The target is a heme-degrading domain-containing protein from Burkholderia cenocepacia: AVNLGSRRGLPIAVSIVGEQAPLFYCALDGSDAHDSDAIRRRQNTVLRFGQSSLAVGARFRRAGWSLRSQGLSDDDYTLDGGGVPLRIAGAGIVGAMTIAGLGSEADHALVVECLRWHVGANALAMSA

The starting binder is a 64-residue miniprotein: MTLEDFKNSKDPILKFFYKLIKKSGSSIKEVYVANIKPLYKFLEDLRNSKLSEKEKKFIFGEDV

The site combines a sheet edge (target Tyr25 to Ala27), a hydrophobic face (Val14, Ile16, Phe24, Met97), a helix (His108 to Val119) and a strand carrying Leu86 and Arg87. All structures and outcomes here are computed, and none is confirmed by experiment. Changes are always in the binder, and the baseline is the best design so far.

## Mutant 1

Here's what Lys19Glu, Leu39Asn and Glu62Gln do: they sharply lower predicted affinity. The model cannot place this mutant reliably. In the baseline, Leu39 rests on target Leu23 and Phe24, Glu62 forms a salt bridge with target Arg116, and Lys19 grazes target Trp117. Polar asparagine plausibly suits that greasy patch poorly.

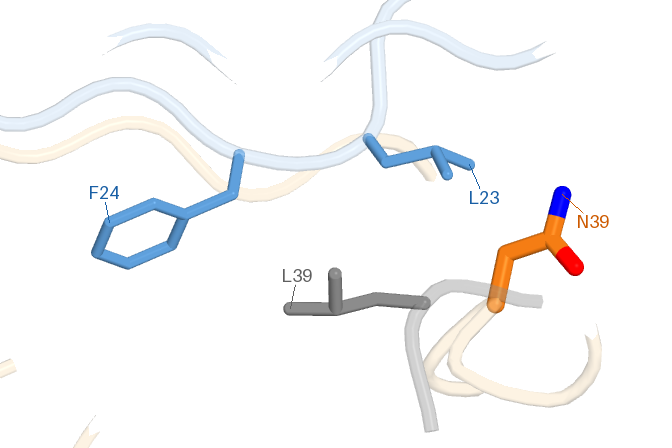
Leu39Asn near target Leu23 and Phe24, with the old side chain gray, the new one orange and target residues blue. In every panel, a dashed line is a polar contact in that particular model; the text goes by what most predictions agree on, which may be fewer bonds.

## Mutant 2

Once Phe60Leu and Glu62Asp are made, the binder is expected to grip more tightly. Leu60 keeps target Leu115 and Arg116 but releases His108 and Val112, and the shorter Asp62 loses the salt bridge. These losses do not explain the gain. Both changes enter the baseline.

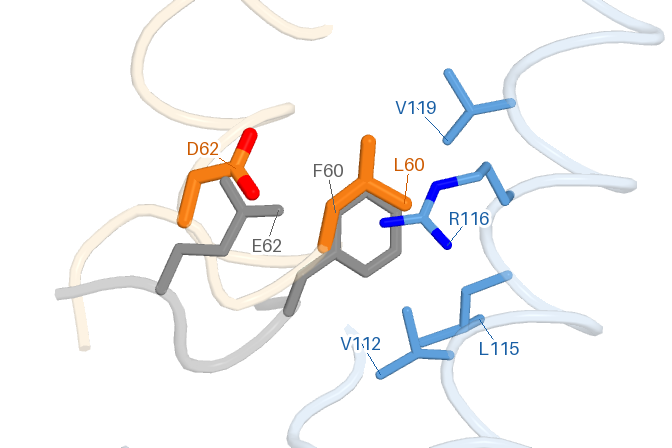
Phe60Leu and Glu62Asp with target Val112, Leu115 and Arg116.

## Mutant 3

The Ser24Thr, Leu39Phe, Phe58Asn form grips far less tightly in the prediction, with no trustworthy placement. A ring at 39 may crowd the space leucine filled. However, Ser24 touched target Leu10 and Phe58 lay against target Pro85 and Arg87, so any of the changes could be responsible.

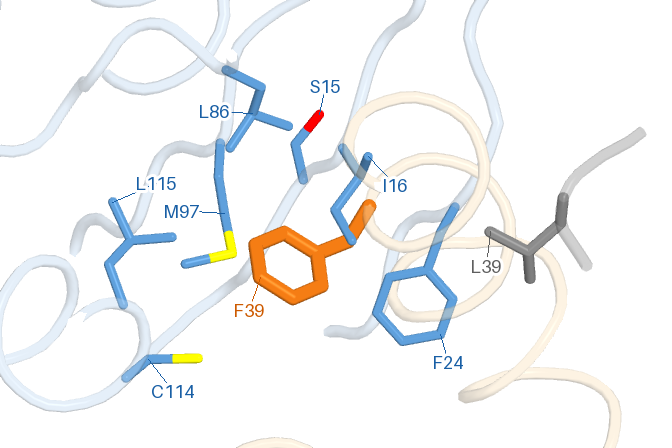
Leu39Phe, overlaid on the earlier pose, near target Ile16, Phe24 and Leu86.

## Mutant 4

Ser24Thr and Ser27Thr greatly lower predicted affinity, again leaving the pose uncertain. Ser27 had a backbone hydrogen bond with target Asp29. Threonine adds a branching methyl that may not fit here or beside target Leu10. Ser24Thr recurs from mutant 3, making it a suspect, though it is never tested alone.

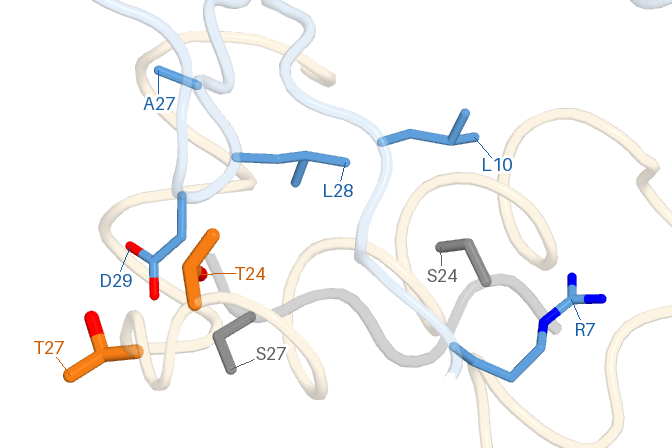
Ser24Thr and Ser27Thr, overlaid on the earlier pose, near target Leu10 and Asp29.

## Mutant 5

With Ile13Phe and Tyr32His, the binder should hold on more tightly, according to the model. Ile13 touched target Met97, Cys114 and His118. Phe13 gives up His118 but reaches Val14, Ile16 and Phe24, probably filling the hydrophobic face better. His32 keeps the backbone bond to target Tyr25 and now also leans on it. Both are carried forward.

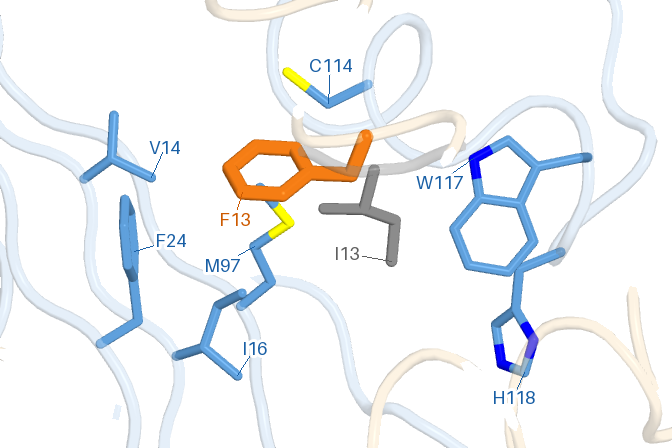
Ile13Phe among target Val14, Ile16, Phe24 and Met97.

## Mutant 6

The Leu20Phe, Ser26Arg form has a much weaker predicted grip. Phe20 keeps target Leu110 but loses Leu10. Arg26 trades serine's hydrogen bond to the target Leu10 backbone for one to the Asp29 backbone. Both larger residues thus leave Leu10, suggesting that this corner has little spare room.

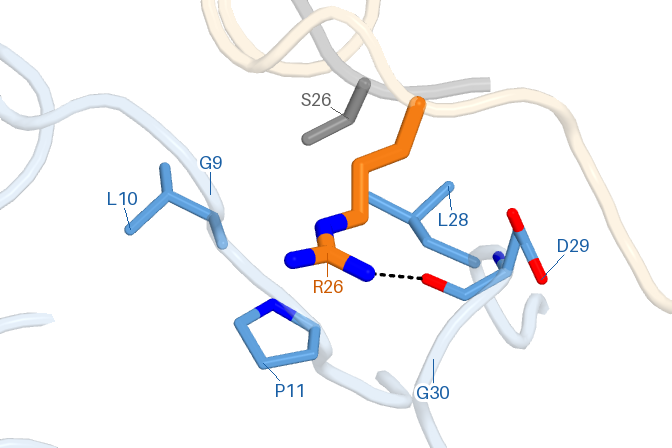
Ser26Arg beside target Leu10, Leu28 and Asp29.

## Mutant 7

Together, Asp11Glu, Ala34Pro and Ile59Met raise predicted affinity. Positions 11 and 34 previously had no lasting contact; now the longer Glu11 reaches target His118, and Pro34 meets target Leu23. Met59 keeps target Arg87 and exchanges Pro85 and a backbone bond with Ser52 for Leu86. The wider coverage may explain the gain, and all three join the baseline.

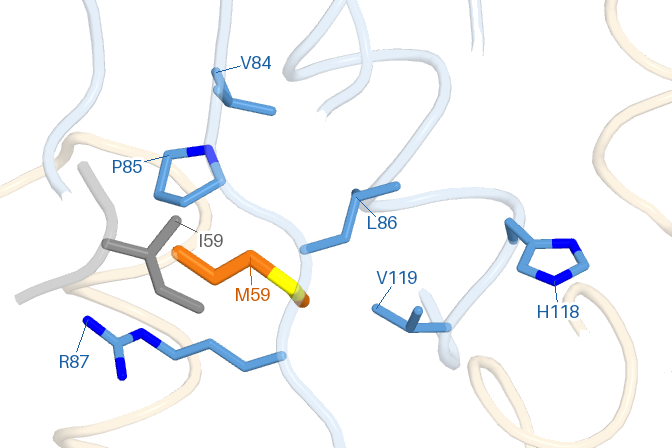
Ile59Met near target Pro85, Leu86 and Arg87.

## Mutant 8

After Glu11Arg, Phe17Leu and Met59Leu, the modelled grip is about the same as the baseline's. Arg11 loses target His118, and Leu59 shifts to target Leu115. Leu17 leaves target Val14, Met97, Ile99 and Cys114 for Phe24. Hydrophobic residues seem able to rearrange here at little net cost. The baseline stays.

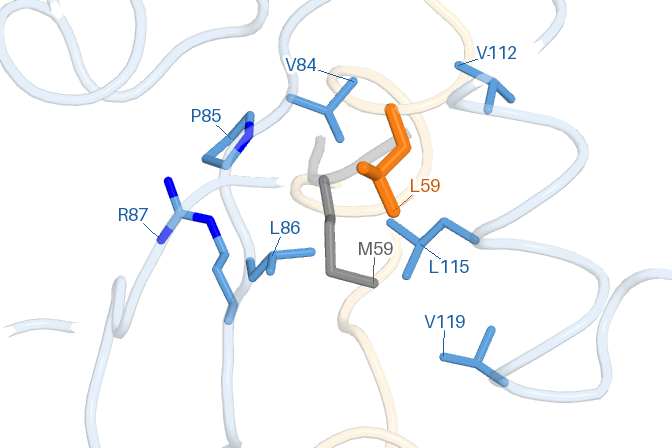
Met59Leu near target Leu86, Arg87 and Leu115.

## Mutant 9

The Phe17Met, Ile28Met, Leu60Gln form is predicted to grip about as tightly, so it is not adopted. Flexible Met17 keeps target Val14 and finds Phe24 and Cys26, perhaps offsetting its lost contacts. Met28 retains target Cys26, while polar Gln60 keeps Arg116 but drops Leu115.

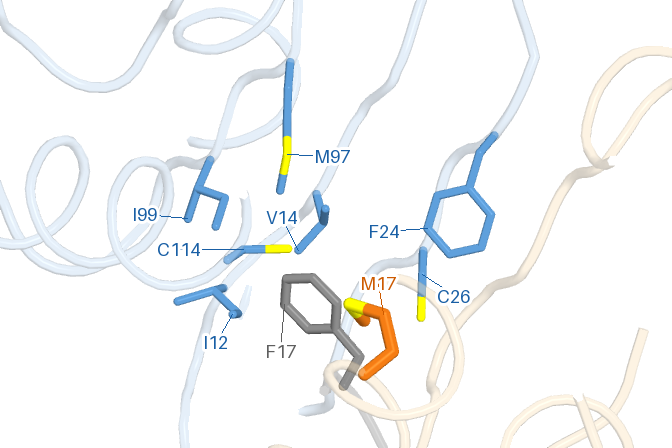
Phe17Met among target Val14, Phe24 and Cys26.

## Mutant 10

Here's what Phe17Val, Ile21Met and Leu39Glu do: they cut predicted affinity steeply. Unlike leucine or methionine, Val17 appears too short to reach the target. Glu39 loses target Phe24 and puts a charge beside Leu23; either change could be costly. Met21 preserves the contact with target Leu28.

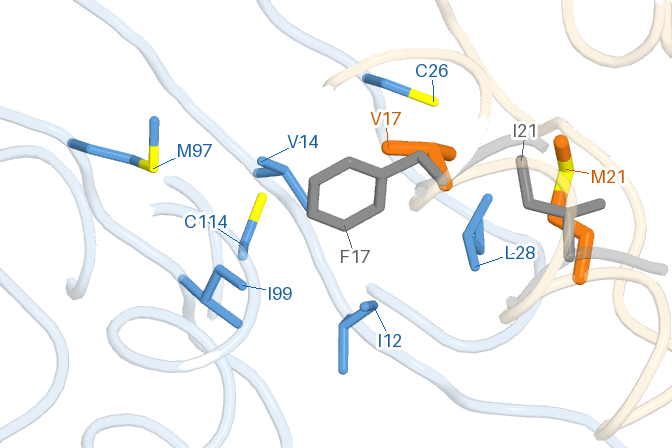
Phe17Val and Ile21Met near target Val14, Leu28 and Met97.

## Mutant 11

Once Phe16Leu and Leu51Glu are made, the expected grip loosens. The smaller Leu16 keeps target Cys114 and Trp117 but loses Leu110 and Glu113. Glu51 retains target Arg87, Ile88 and Ala89 and adds a hydrogen bond to the Ala89 backbone. Reduced helix coverage seems the likelier cause, although the changes are not separated.

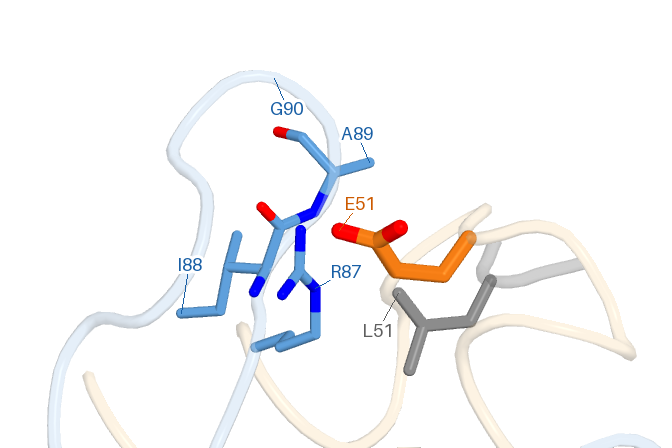
Leu51Glu beside target Arg87, Ile88 and Ala89.

## Mutant 12

The Phe42Ile, Glu53Ile, Leu60Ser form roughly matches the baseline's predicted grip and does not replace it. Ile42 keeps target Leu23 and Val94 but loses Ile16 and Leu86. Position 53 still makes no stable contact, and Ser60 leaves the target helix. New contacts from binder Asp45 and Leu46 to target Ile88 may compensate.

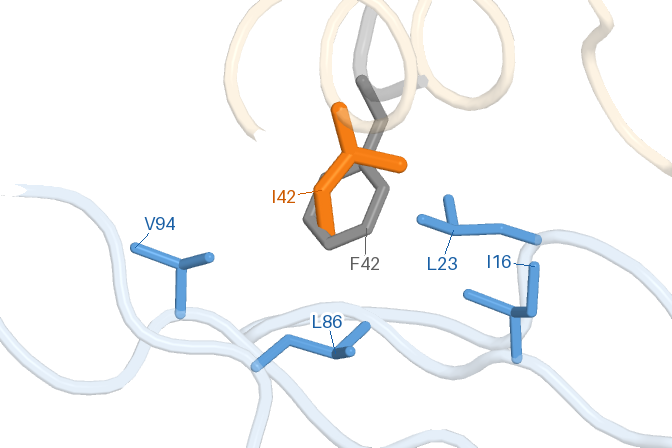
Phe42Ile among target Ile16, Leu23, Leu86 and Val94.

## Mutant 13

Phe13Leu and Leu51Tyr leave predicted affinity about unchanged, and the baseline stands. Leu13 loses target Phe24 but still touches Ile16, Met97, Cys114 and His118, so a ring seems optional. Tyr51 exchanges target Ile88 and Ala89 for a hydrogen bond to the Arg87 backbone.

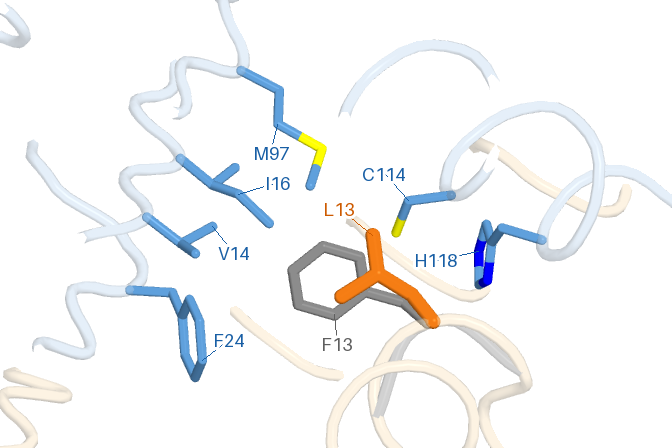
Phe13Leu near target Ile16, Phe24, Met97 and Cys114.

## Mutant 14

With Glu30His, His32Tyr and Phe58Gln, the computed grip stays near that of the baseline, which is kept. Positions 30 and 32 still pair with target Ala27 and Tyr25 through the backbone, which probably explains their tolerance. Gln58 stays against target Arg87 and adds a hydrogen bond. Restoring Tyr32 at no net cost hints that Phe13 mattered more in mutant 5.

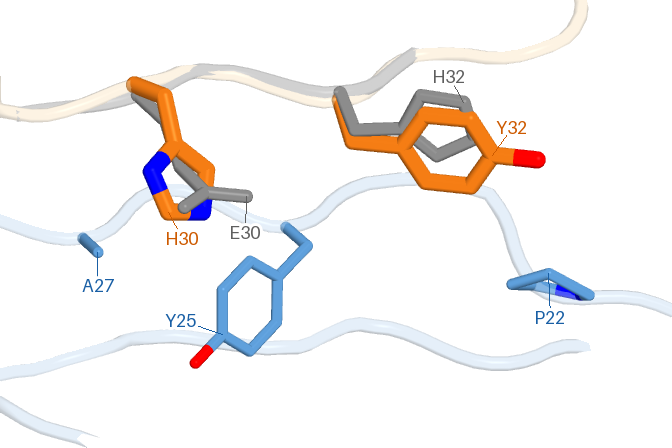
Glu30His and His32Tyr beside target Tyr25 and Ala27.

## Mutant 15

The Phe16Trp, Val64Met form grips about as tightly in the model and is set aside. Trp16 covers the same target helix residues as phenylalanine and adds a hydrogen bond to Glu113, consistent with a large ring suiting this spot. Met64 keeps target Ala55 but loses Leu54.

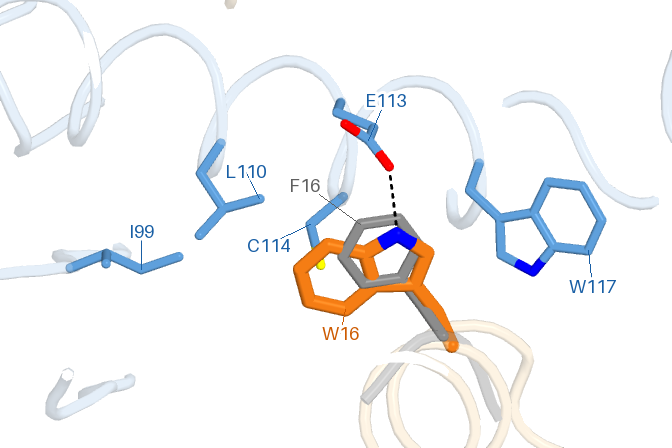
Phe16Trp against target Leu110, Glu113, Cys114 and Trp117.

## Mutant 16

Phe6Ile and Phe13His bring a large fall in predicted affinity. Ile6 loses target Cys26 and only brushes Phe24. His13 withdraws from target Ile16, Phe24, Met97 and Cys114, lying against Trp117 and hydrogen-bonding to His118. Both changes uncover the hydrophobic face, which likely suits a polar ring poorly.

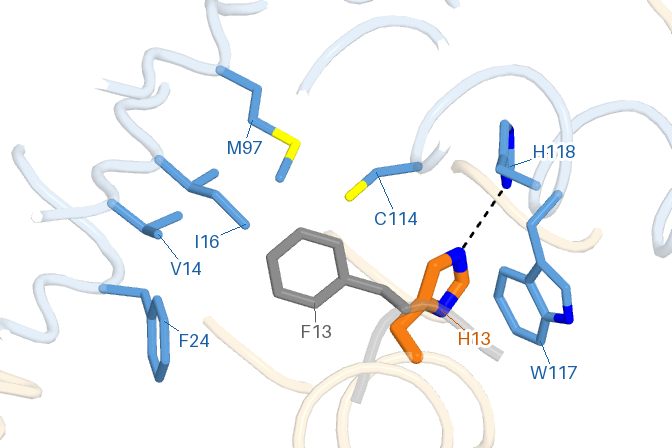
Phe13His near target Phe24, Met97, Trp117 and His118.

## Mutant 17

Once Lys29Leu, Phe42Met and Leu43Asn are made, the predicted grip is far looser. Leu29 keeps the backbone pairing with target Ala27 but cannot make lysine's hydrogen bond to the Ser31 backbone. Asn43 loses a backbone bond to target His118. Met42 loses target Ile16, but mutant 12 tolerated that, so suspicion falls more on positions 29 and 43.

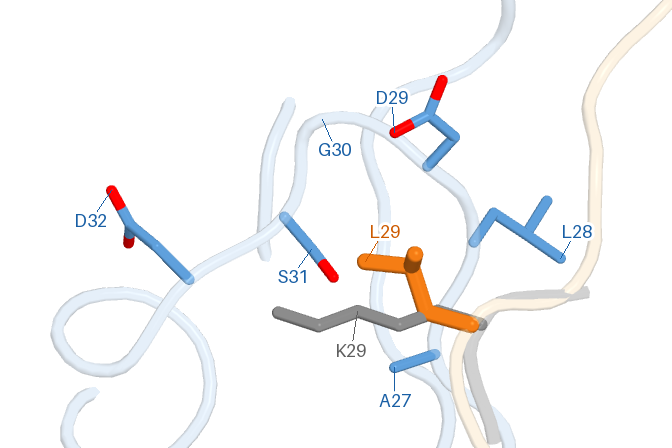
Lys29Leu near target Ala27, Asp29 and Ser31.

## The resulting design

The best design is mutant 7, predicted to bind far better than the start through a confidently modelled interface. It carries Asp11Glu, Ile13Phe, Tyr32His, Ala34Pro, Ile59Met, Phe60Leu and Glu62Asp.

Its sequence is: MTLEDFKNSKEPFLKFFYKLIKKSGSSIKEVHVPNIKPLYKFLEDLRNSKLSEKEKKFMLGDDV

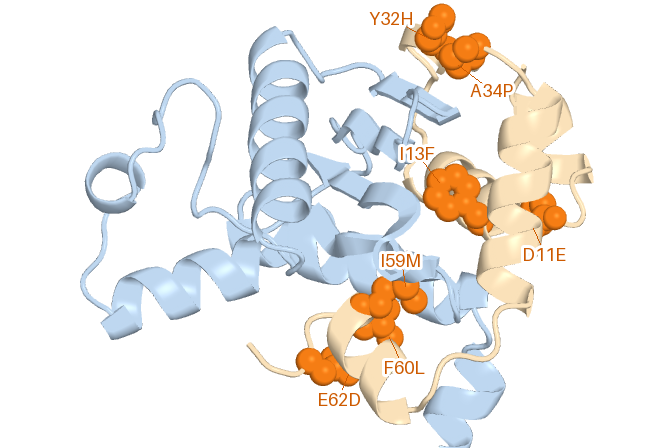
The final complex, with the target pale blue, the binder pale orange and changed side chains as orange spheres.

## What the target wants

Every mutant combines changes, so these preferences are inferences. The predictions favor covering the target's hydrophobic face with phenylalanine at binder position 6, phenylalanine or leucine at 13, phenylalanine, leucine or methionine at 17, and leucine at 39. They favor a large aromatic at 16 along the target helix, with Leu43 against target His118.

At the sheet edge, they favor backbone pairing through binder positions 29 to 32, with lysine kept at 29. Near target Leu10 and Asp29, they favor binder Leu20 and the small serines at 24, 26 and 27. Binder positions 30, 32, 42, 59 and 60 tolerate some variety, and the salt bridge from 62 appears dispensable.

The choices to avoid, judging by the predictions, are polar residues at 13, 39 or 43, smaller side chains at 6 or 16, one as short as valine at 17, and extra bulk at 39 or beside target Leu10.